# Redesigning a minibinder against a DUF2240 domain-containing protein

The target was a DUF2240 domain-containing protein from unclassified Thermoplasmata.

Target sequence, possibly a single domain: MPSEAEIIIAFIFKRSGKVELSFSEMYLTLSMDLKWFTPDNAKKFINNALKQQLLFKKAEVLRPGFEINKINVPFGFNPAGKNLYKDEKKPTEISIFDEIVEKISRKNRIKKEDIYEKIKKIEQEKNINSDVATLLVFKEFGINLEKFYEKIEIK

Starting binder: SEEEEEEESQEEFEEGLEELERDKEEVREAGGPGSVEWRVAMRRFRRSFDEILDEIADSPGVTKEEQKRRLNIALRAARQLAQ

Predicted structure:
Amino acid sequence: MPSEAEIIIAFIFKRSGKVELSFSEMYLTLSMDLKWFTPDNAKKFINNALKQQLLFKKAEVLRPGFEINKINVPFGFNPAGKNLYKDEKKPTEISIFDEIVEKISRKNRIKKEDIYEKIKKIEQEKNINSDVATLLVFKEFGINLEKFYEKIEIK
Amino acid sequence: SEEEEEEESQEEFEEGLEELERDKEEVREAGGPGSVEWRVAMRRFRRSFDEILDEIADSPGVTKEEQKRRLNIALRAARQLAQ
């Protein structure tokens, strides 16, 4: 299943009609043309994509590390329209989860470290996704997530 | 078999998601956070969300990546209430 990063990369290369883009072409497209990222975040996105082998750098140009024609870009796809300025790659899920853990810690008089250990234990015992394990623990402590739904994004 | 477990869990997720979406629409049709109608609808939505979370976690034959995908779908419904 394609990640959001794969969809973004496929969109950019399909939009350009090119098989290669320079680093500058890509980050300016992401930041100035599409306005999906700030310039700094666009550069971070590209560098992270290189680390994940979603992009390859050769002779000063970038190529997709996967077959873009097999990626279905949804009609009207626009990641920037919903969450661009919430720093898509910054630790948004860690940040909001850390706030909730702090609230649990204060309310229940439990060390934050013990809450994180409980999450890890459930993740390992159930062999489940870490974000699912996190929300299960939050549910167990009776956290009303409705105040936090708009801030929770899992990538 | 693992194939039967995955197919059954997908059906259970889809049923849970349909219920969550119905509960979401009831919240959206209610008269706002101050009304009894809204509070009742929101309580039902929270229960449906908690149930789908349990189902995602307990689904046999489902990868961690698929669990993440299912969780994100449920969270999209929840975010639509935070207008």
């Amino acid at each position: 299943m394609p990640s959001e990063a794969e969809i973004i990369i496929a969109f950019i290369f399909k939009r350009s009609g090119k098989v290669e883009l320079s680093f500058s072409e890509m980050y300016l497209t992401l930041s100035m043309d599409l306005k999906w990222f700030t310039p700094d975040n666009a550069k971070k996105f590209i560098n992270n994509a290189l680390k994940q082998q979603l992009l390859f750098k050769k002779a000063e140009v970038l190529r997709p590390g996967f077959e873009i024609n097999k990626i279905n870009v949804p009609f009207g796809f626009n990641p920037a329209g919903k969450n661009l300025y919430k720093d898509e790659k910054k630790p948004t899920e860690i940040s909001i989860f850390d706030e909730i853990v702090e609230k649990i810690s204060r309310k229940n008089r439990i060390k934050k470290e013990d809450i994180y250990e409980k999450i890890k234990k459930i993740e390992q015992e159930k062999n489940i996704n870490s974000d699912v394990a996190t929300l299960l623990v939050f549910k167990e402590f009776g956290i009303n997530l409705e105040k936090f739904y708009e801030k929770i994004e899992i990538k | 078999s693992e194939e039967e477990e995955e197919e059954e869990s997908q059906e259970e997720f889809e049923e849970g998601l349909e219920e969550l979406e119905r509960d979401k629409e009831e919240v959206r049709e209610a008269g706002g956070p101050g009304s009894v109608e809204w509070r009742v609808a929101m309580r039902r939505f929270r229960r449906s969300f908690d149930e789908i979370l349990d189902e995602i976690a307990d689904s046999p034959g489902v990868t961690k990546e698929e669990q993440k995908r299912r969780l994100n779908i449920a969270l999209r419904a929840a975010r639509q209430l935070a207008q």

All structures and effects on binding described here were computed, and none was measured in an experiment.

## Step 1: E to R at position 11

In this binder, E to R at position 11 did not alter predicted binding. The replacement reversed a charge on the binder's first helix, but neither side chain made lasting contact with the target. The starting design remained the baseline, the best design so far.

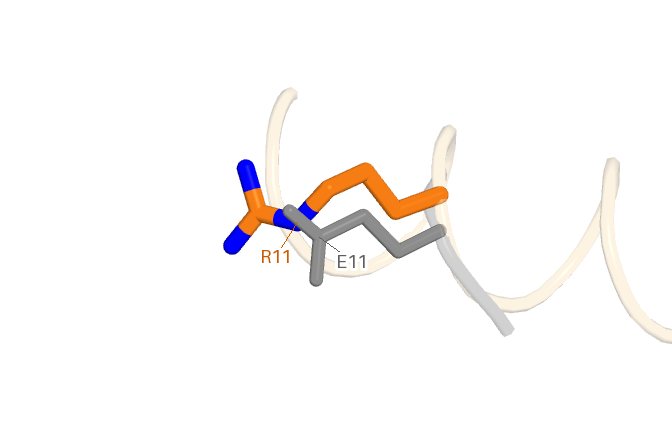
E to R at position 11, with the old side chain gray and the new one orange; target residues, blue in close-ups, are too distant to appear here. Only one of the repeated predictions is pictured each time, with dashes for its possible hydrogen bonds; a bond that most other predictions lack is treated as absent in the text.

## Step 2: D to T at position 58

Of the baseline and the variant with D to T at position 58, neither was predicted to be the better binder. D58, on the binder's second helix, formed a salt bridge with target K126, whereas threonine found no steady partner. The bridge seemed dispensable, and the baseline stood.

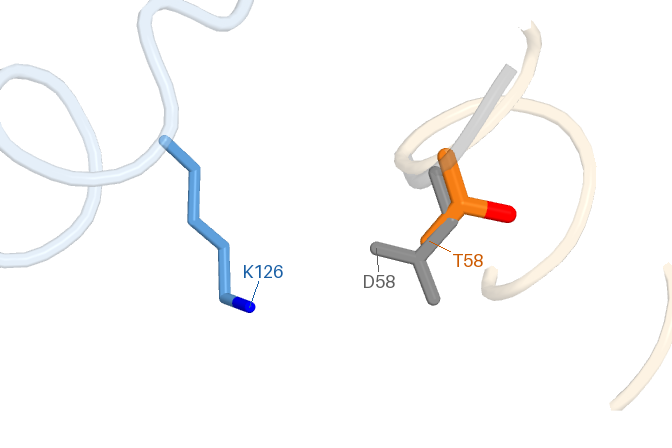
D to T at position 58, with target K126.

## Step 3: D to N at position 50, I to V at position 56

Introduced into the baseline, D to N at position 50 and I to V at position 56 produced no net change in computed binding. On the second helix, binder N50 lay against target K139 as aspartate had, while the shorter V56 lost touch with target V132. Other contacts came and went, including a new hydrogen bond from binder R46 to target N144. Neither replacement was kept.

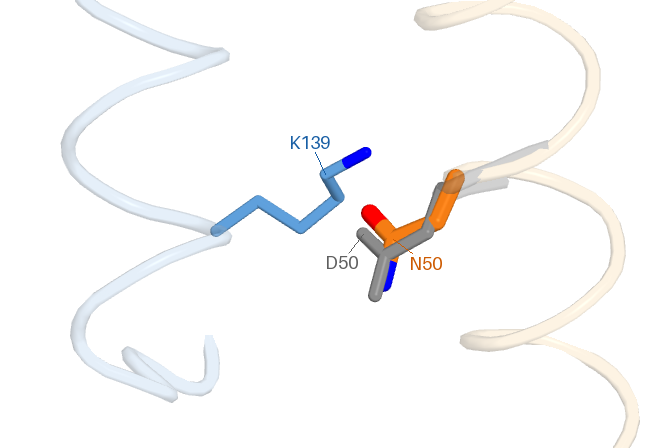
D to N at position 50, with target K139 and the old binder overlaid on the new pose.

## Step 4: L to K at position 53

Changing L to K at position 53 sharply reduced predicted binding. The second-helix leucine had nestled against target L135 and L136. Lysine held only L135, and binder I56 lost target V132. Placing a charge among these hydrophobic side chains was probably costly, and the replacement was discarded.

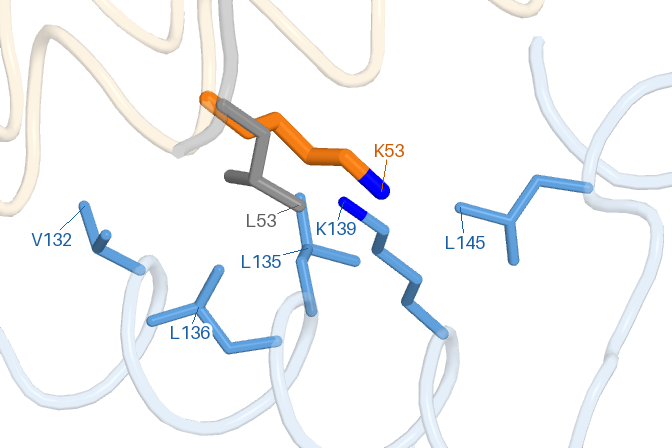
L to K at position 53, with target V132, L135, L136, K139 and L145.

## Step 5: K to Y at position 64

Between the baseline and the variant with K to Y at position 64, the better predicted binder was the baseline, which stayed. At this third-helix position, both side chains hydrogen-bonded to target N127 and rested on the loop from N127 to N129. Binder R46 lost its salt bridge to target E146, but other contacts formed, leaving no clear explanation for the decline.

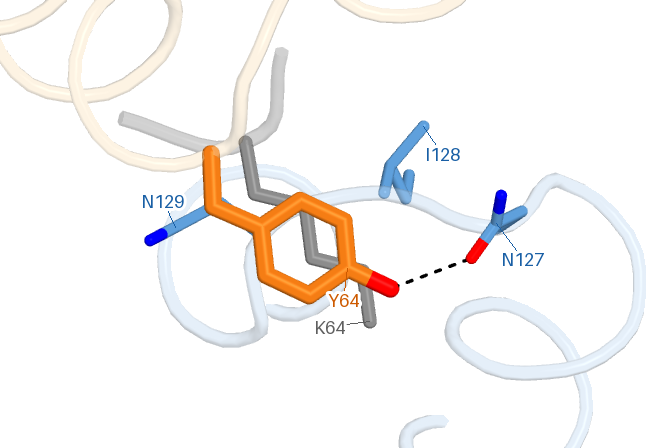
K to Y at position 64, with target N127, I128 and N129.

## Step 6: E to A at position 8

Introduced into the baseline, E to A at position 8 produced no net change in modelled binding. Neither residue engaged the target from this first-helix position, and the replacement was not carried forward.

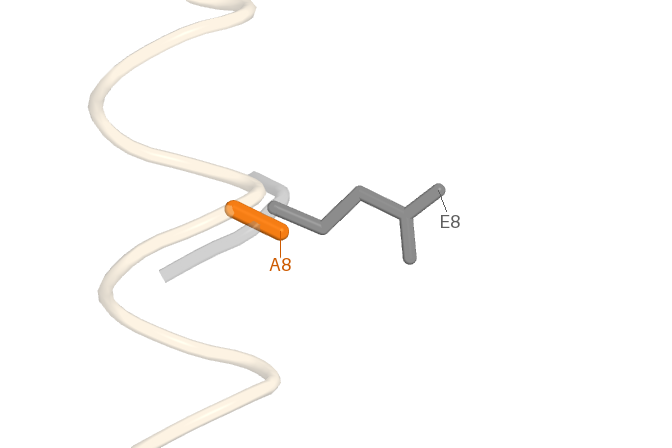
E to A at position 8, with no target residue near enough to draw.

## Step 7: R to K at position 46

In this binder, R to K at position 46 left predicted binding about the same. The second-helix arginine formed a salt bridge with target E146, while lysine, despite sharing its charge, only grazed target I143 and N144. This bridge also appeared to matter little. Arginine stayed.

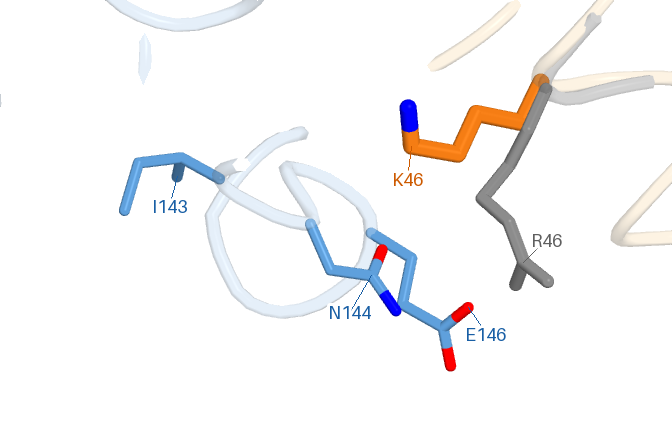
R to K at position 46, with target I143, N144 and E146.

## Step 8: A to D at position 78

Of the baseline and the variant with A to D at position 78, the baseline was expected to bind better and was retained. The third-helix alanine sat against target Y149. Aspartate hardly touched that ring, and binder F45 lost contact with it, suggesting that a larger, charged side chain disturbed the packing there.

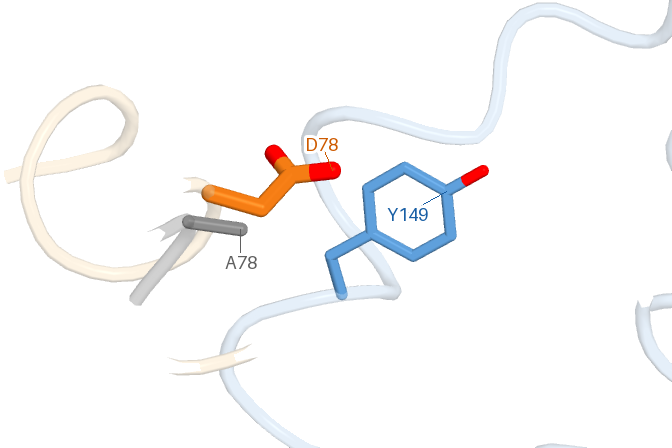
A to D at position 78, with target Y149.

## Step 9: L to V at position 53

Placed in the baseline, L to V at position 53 produced no net change in predicted binding. Valine preserved the contacts with target L135 and L136, while farther off, binder K68 shifted from target I154 and K155 to D131. Taken with the lysine result, this suggested that hydrophobic character mattered more than exact size. Leucine remained.

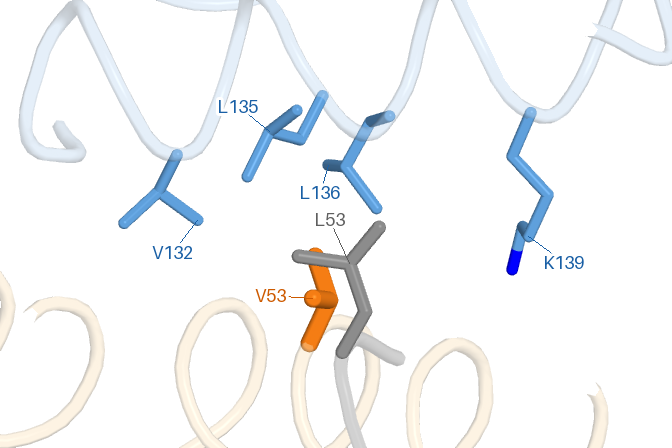
L to V at position 53, with target V132, L135, L136 and K139.

## Step 10: A to G at position 78

In this binder, A to G at position 78 boosted predicted binding. Glycine only brushed target Y149, but binder F49 and L75 now settled against that ring, and F49 also reached target L145. Glycine usually destabilizes a helix, yet removing alanine's methyl group may have let these larger side chains close in. The variant became the baseline.

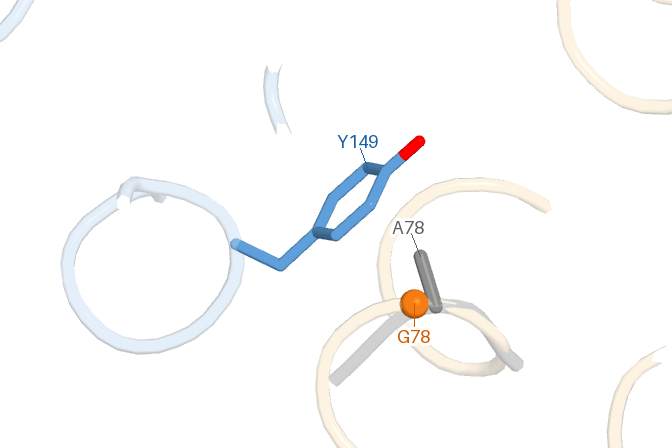
A to G at position 78, with target Y149.

## Step 11: D to F at position 50

Between the new baseline and the variant with D to F at position 50, neither was the better computed binder. Phenylalanine kept the contact with target K139 and added L145, while binder L53 gained target V132. The extra packing brought no evident benefit, so aspartate stayed.

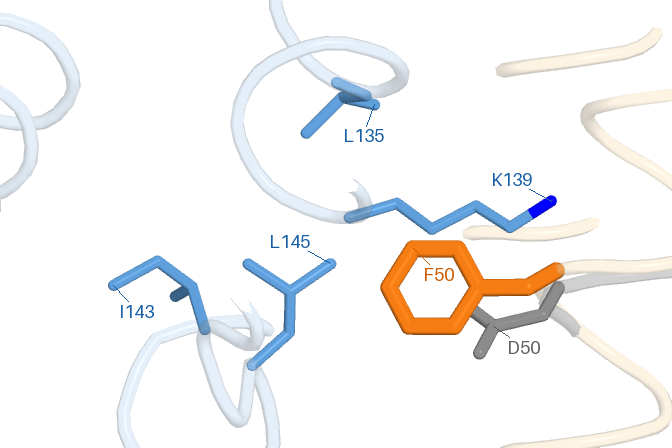
D to F at position 50, with target L135, K139, I143 and L145.

## Step 12: F to M at position 45

Introduced into the baseline, F to M at position 45 produced a loss in predicted binding. The second-helix phenylalanine had pressed against target Y149. Methionine merely skimmed target E146 and Y149, and binder L81 lost its own contact with Y149. A flexible chain was apparently a poor substitute for a flat aromatic ring, and it was dropped.

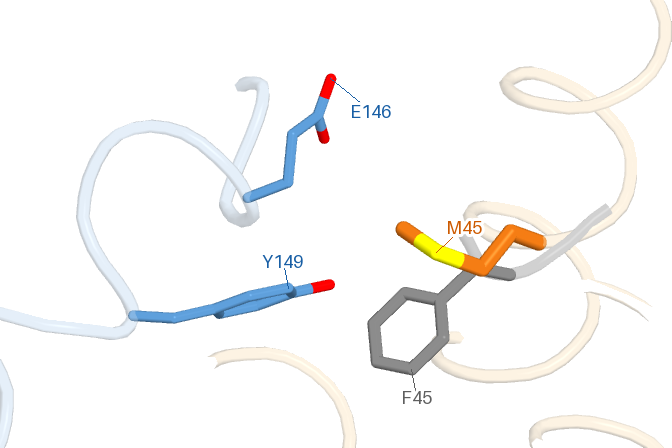
F to M at position 45, with target E146 and Y149.

## Step 13: K to Q at position 68, I to M at position 73

Together, K to Q at position 68 and I to M at position 73 boosted modelled binding. Both lay on the binder's third helix. K68 had leaned on target I154 and K155 and hydrogen-bonded to the K155 backbone. Glutamine still touched K155, but its amide formed hydrogen bonds with target N129 and D131. Binder N72 now bonded to the target's K155 backbone, and the backbone of binder K64 bonded to target N129.

Position 73 had no lasting target contact before or after. That made glutamine the likelier contributor, though this step did not separate the replacements. Both entered the baseline.

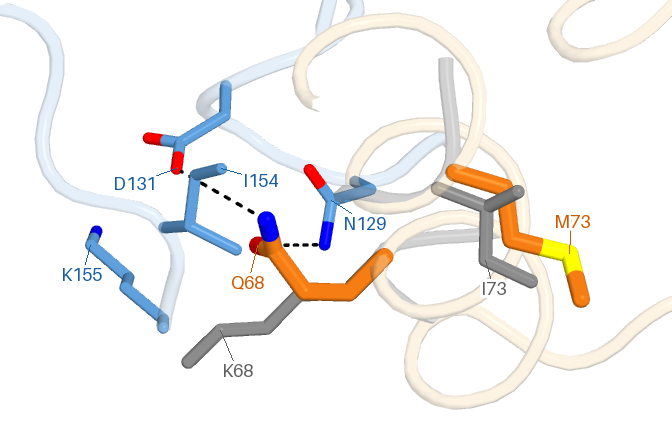
K to Q at position 68 and I to M at position 73, with target N129, D131, I154 and K155.

## Step 14: W to R at position 38, Q to L at position 68

Of the baseline and the variant with W to R at position 38 and Q to L at position 68, the better predicted binder was the baseline. On the second helix, arginine lost tryptophan's contact with target E146. Leucine touched target N129 and I154 but could not supply glutamine's hydrogen bonds, and those just gained by binder K64 and N72 vanished too. Either replacement could have caused the loss, and neither was kept.

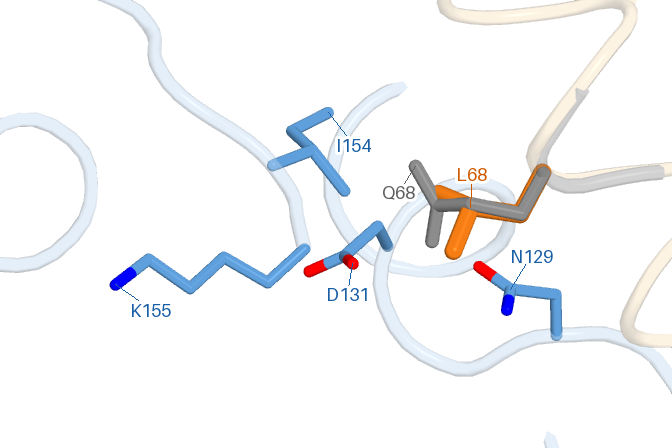
Q to L at position 68, with target N129, D131, I154 and K155.

## Step 15: E to A at position 15, R to K at position 79

Added to the baseline, E to A at position 15 and R to K at position 79 produced no net change in expected binding. Position 15, on the first helix, stayed out of the interface. On the third helix, lysine preserved arginine's hydrogen bonds to the target backbone at Y149 and I152 and also bonded at E150. Either donor seemed adequate, and the baseline stood.

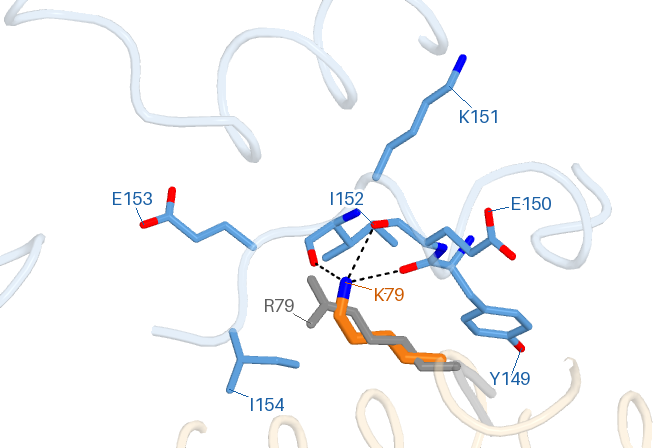
R to K at position 79, with target residues Y149 through I154.

## Step 16: R to L at position 76

In this binder, R to L at position 76 did not alter computed binding. Both side chains reached from the third helix to rest on target I154, so that contact apparently needed no charge. Arginine was retained.

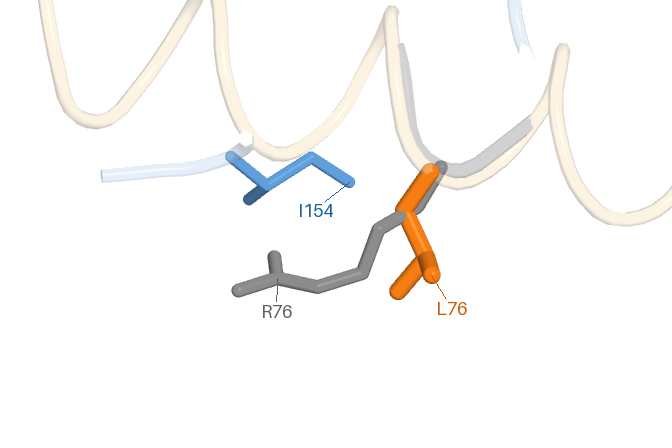
R to L at position 76, with target I154.

## Step 17: D to A at position 50, L to H at position 71

Of the baseline and the variant with D to A at position 50 and L to H at position 71, the baseline was by far the better predicted binder. Binder D50 had touched target K139, and L71, on the third helix, had fitted against target D131, V132 and L135. The variant could not be placed reliably on the target, so its contacts were unknown. Since position 50 had tolerated other residues, polar histidine at a largely hydrophobic site was the likelier cause, although it was never tested alone. Both replacements were discarded.

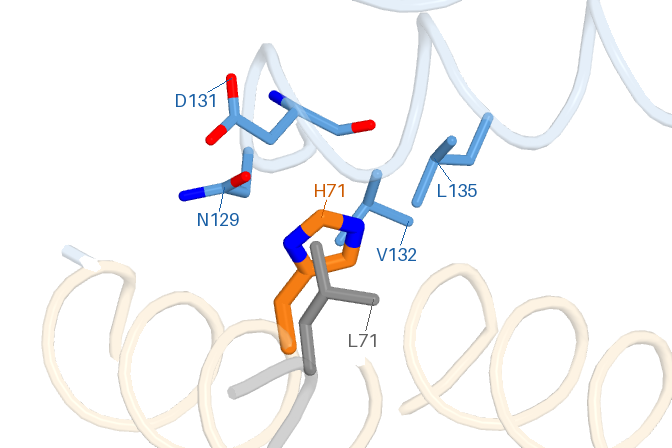
L to H at position 71, overlaid on the earlier design's pose, with target N129, D131, V132 and L135.

## The final design

The best design came from step 13 and carried K to Q at position 68, I to M at position 73 and A to G at position 78. It was predicted to bind far better than the starting design, with a confidently modelled interface.

Final binder: SEEEEEEESQEEFEEGLEELERDKEEVREAGGPGSVEWRVAMRRFRRSFDEILDEIADSPGVTKEEQQRRLNMALRAGRQLAQ

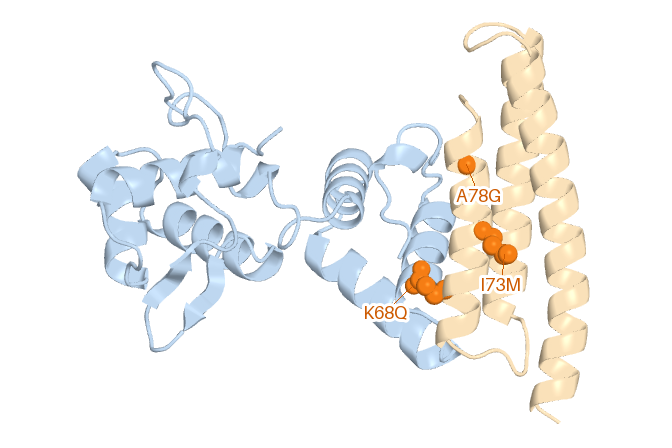
The final complex, with the target pale blue, the binder pale orange and the side chains that differ from the start as orange spheres.

## What this target wants from a binder

The predictions favored hydrophobic packing from the binder's second and third helices. Against the target helix bearing V132, L135 and L136, that meant leucine or valine at binder position 53 and probably leucine at 71. Around target Y149, it meant an aromatic ring at binder position 45 and tiny glycine at 78, with F49, L75 and L81 completing the cluster.

Polar parts of the target appeared to suit hydrogen-bonding partners: glutamine at binder position 68 for target N129 and D131, and arginine or lysine at 79 for the target's loop backbone. Lysine was preferred to tyrosine at binder position 64.

The predictions argued against lysine at binder position 53, aspartate at 78 and methionine at 45 and, less certainly, histidine at 71, leucine at 68 and arginine at 38. They were largely indifferent to the first-helix charges tested and to the salt bridges from binder positions 46 and 58.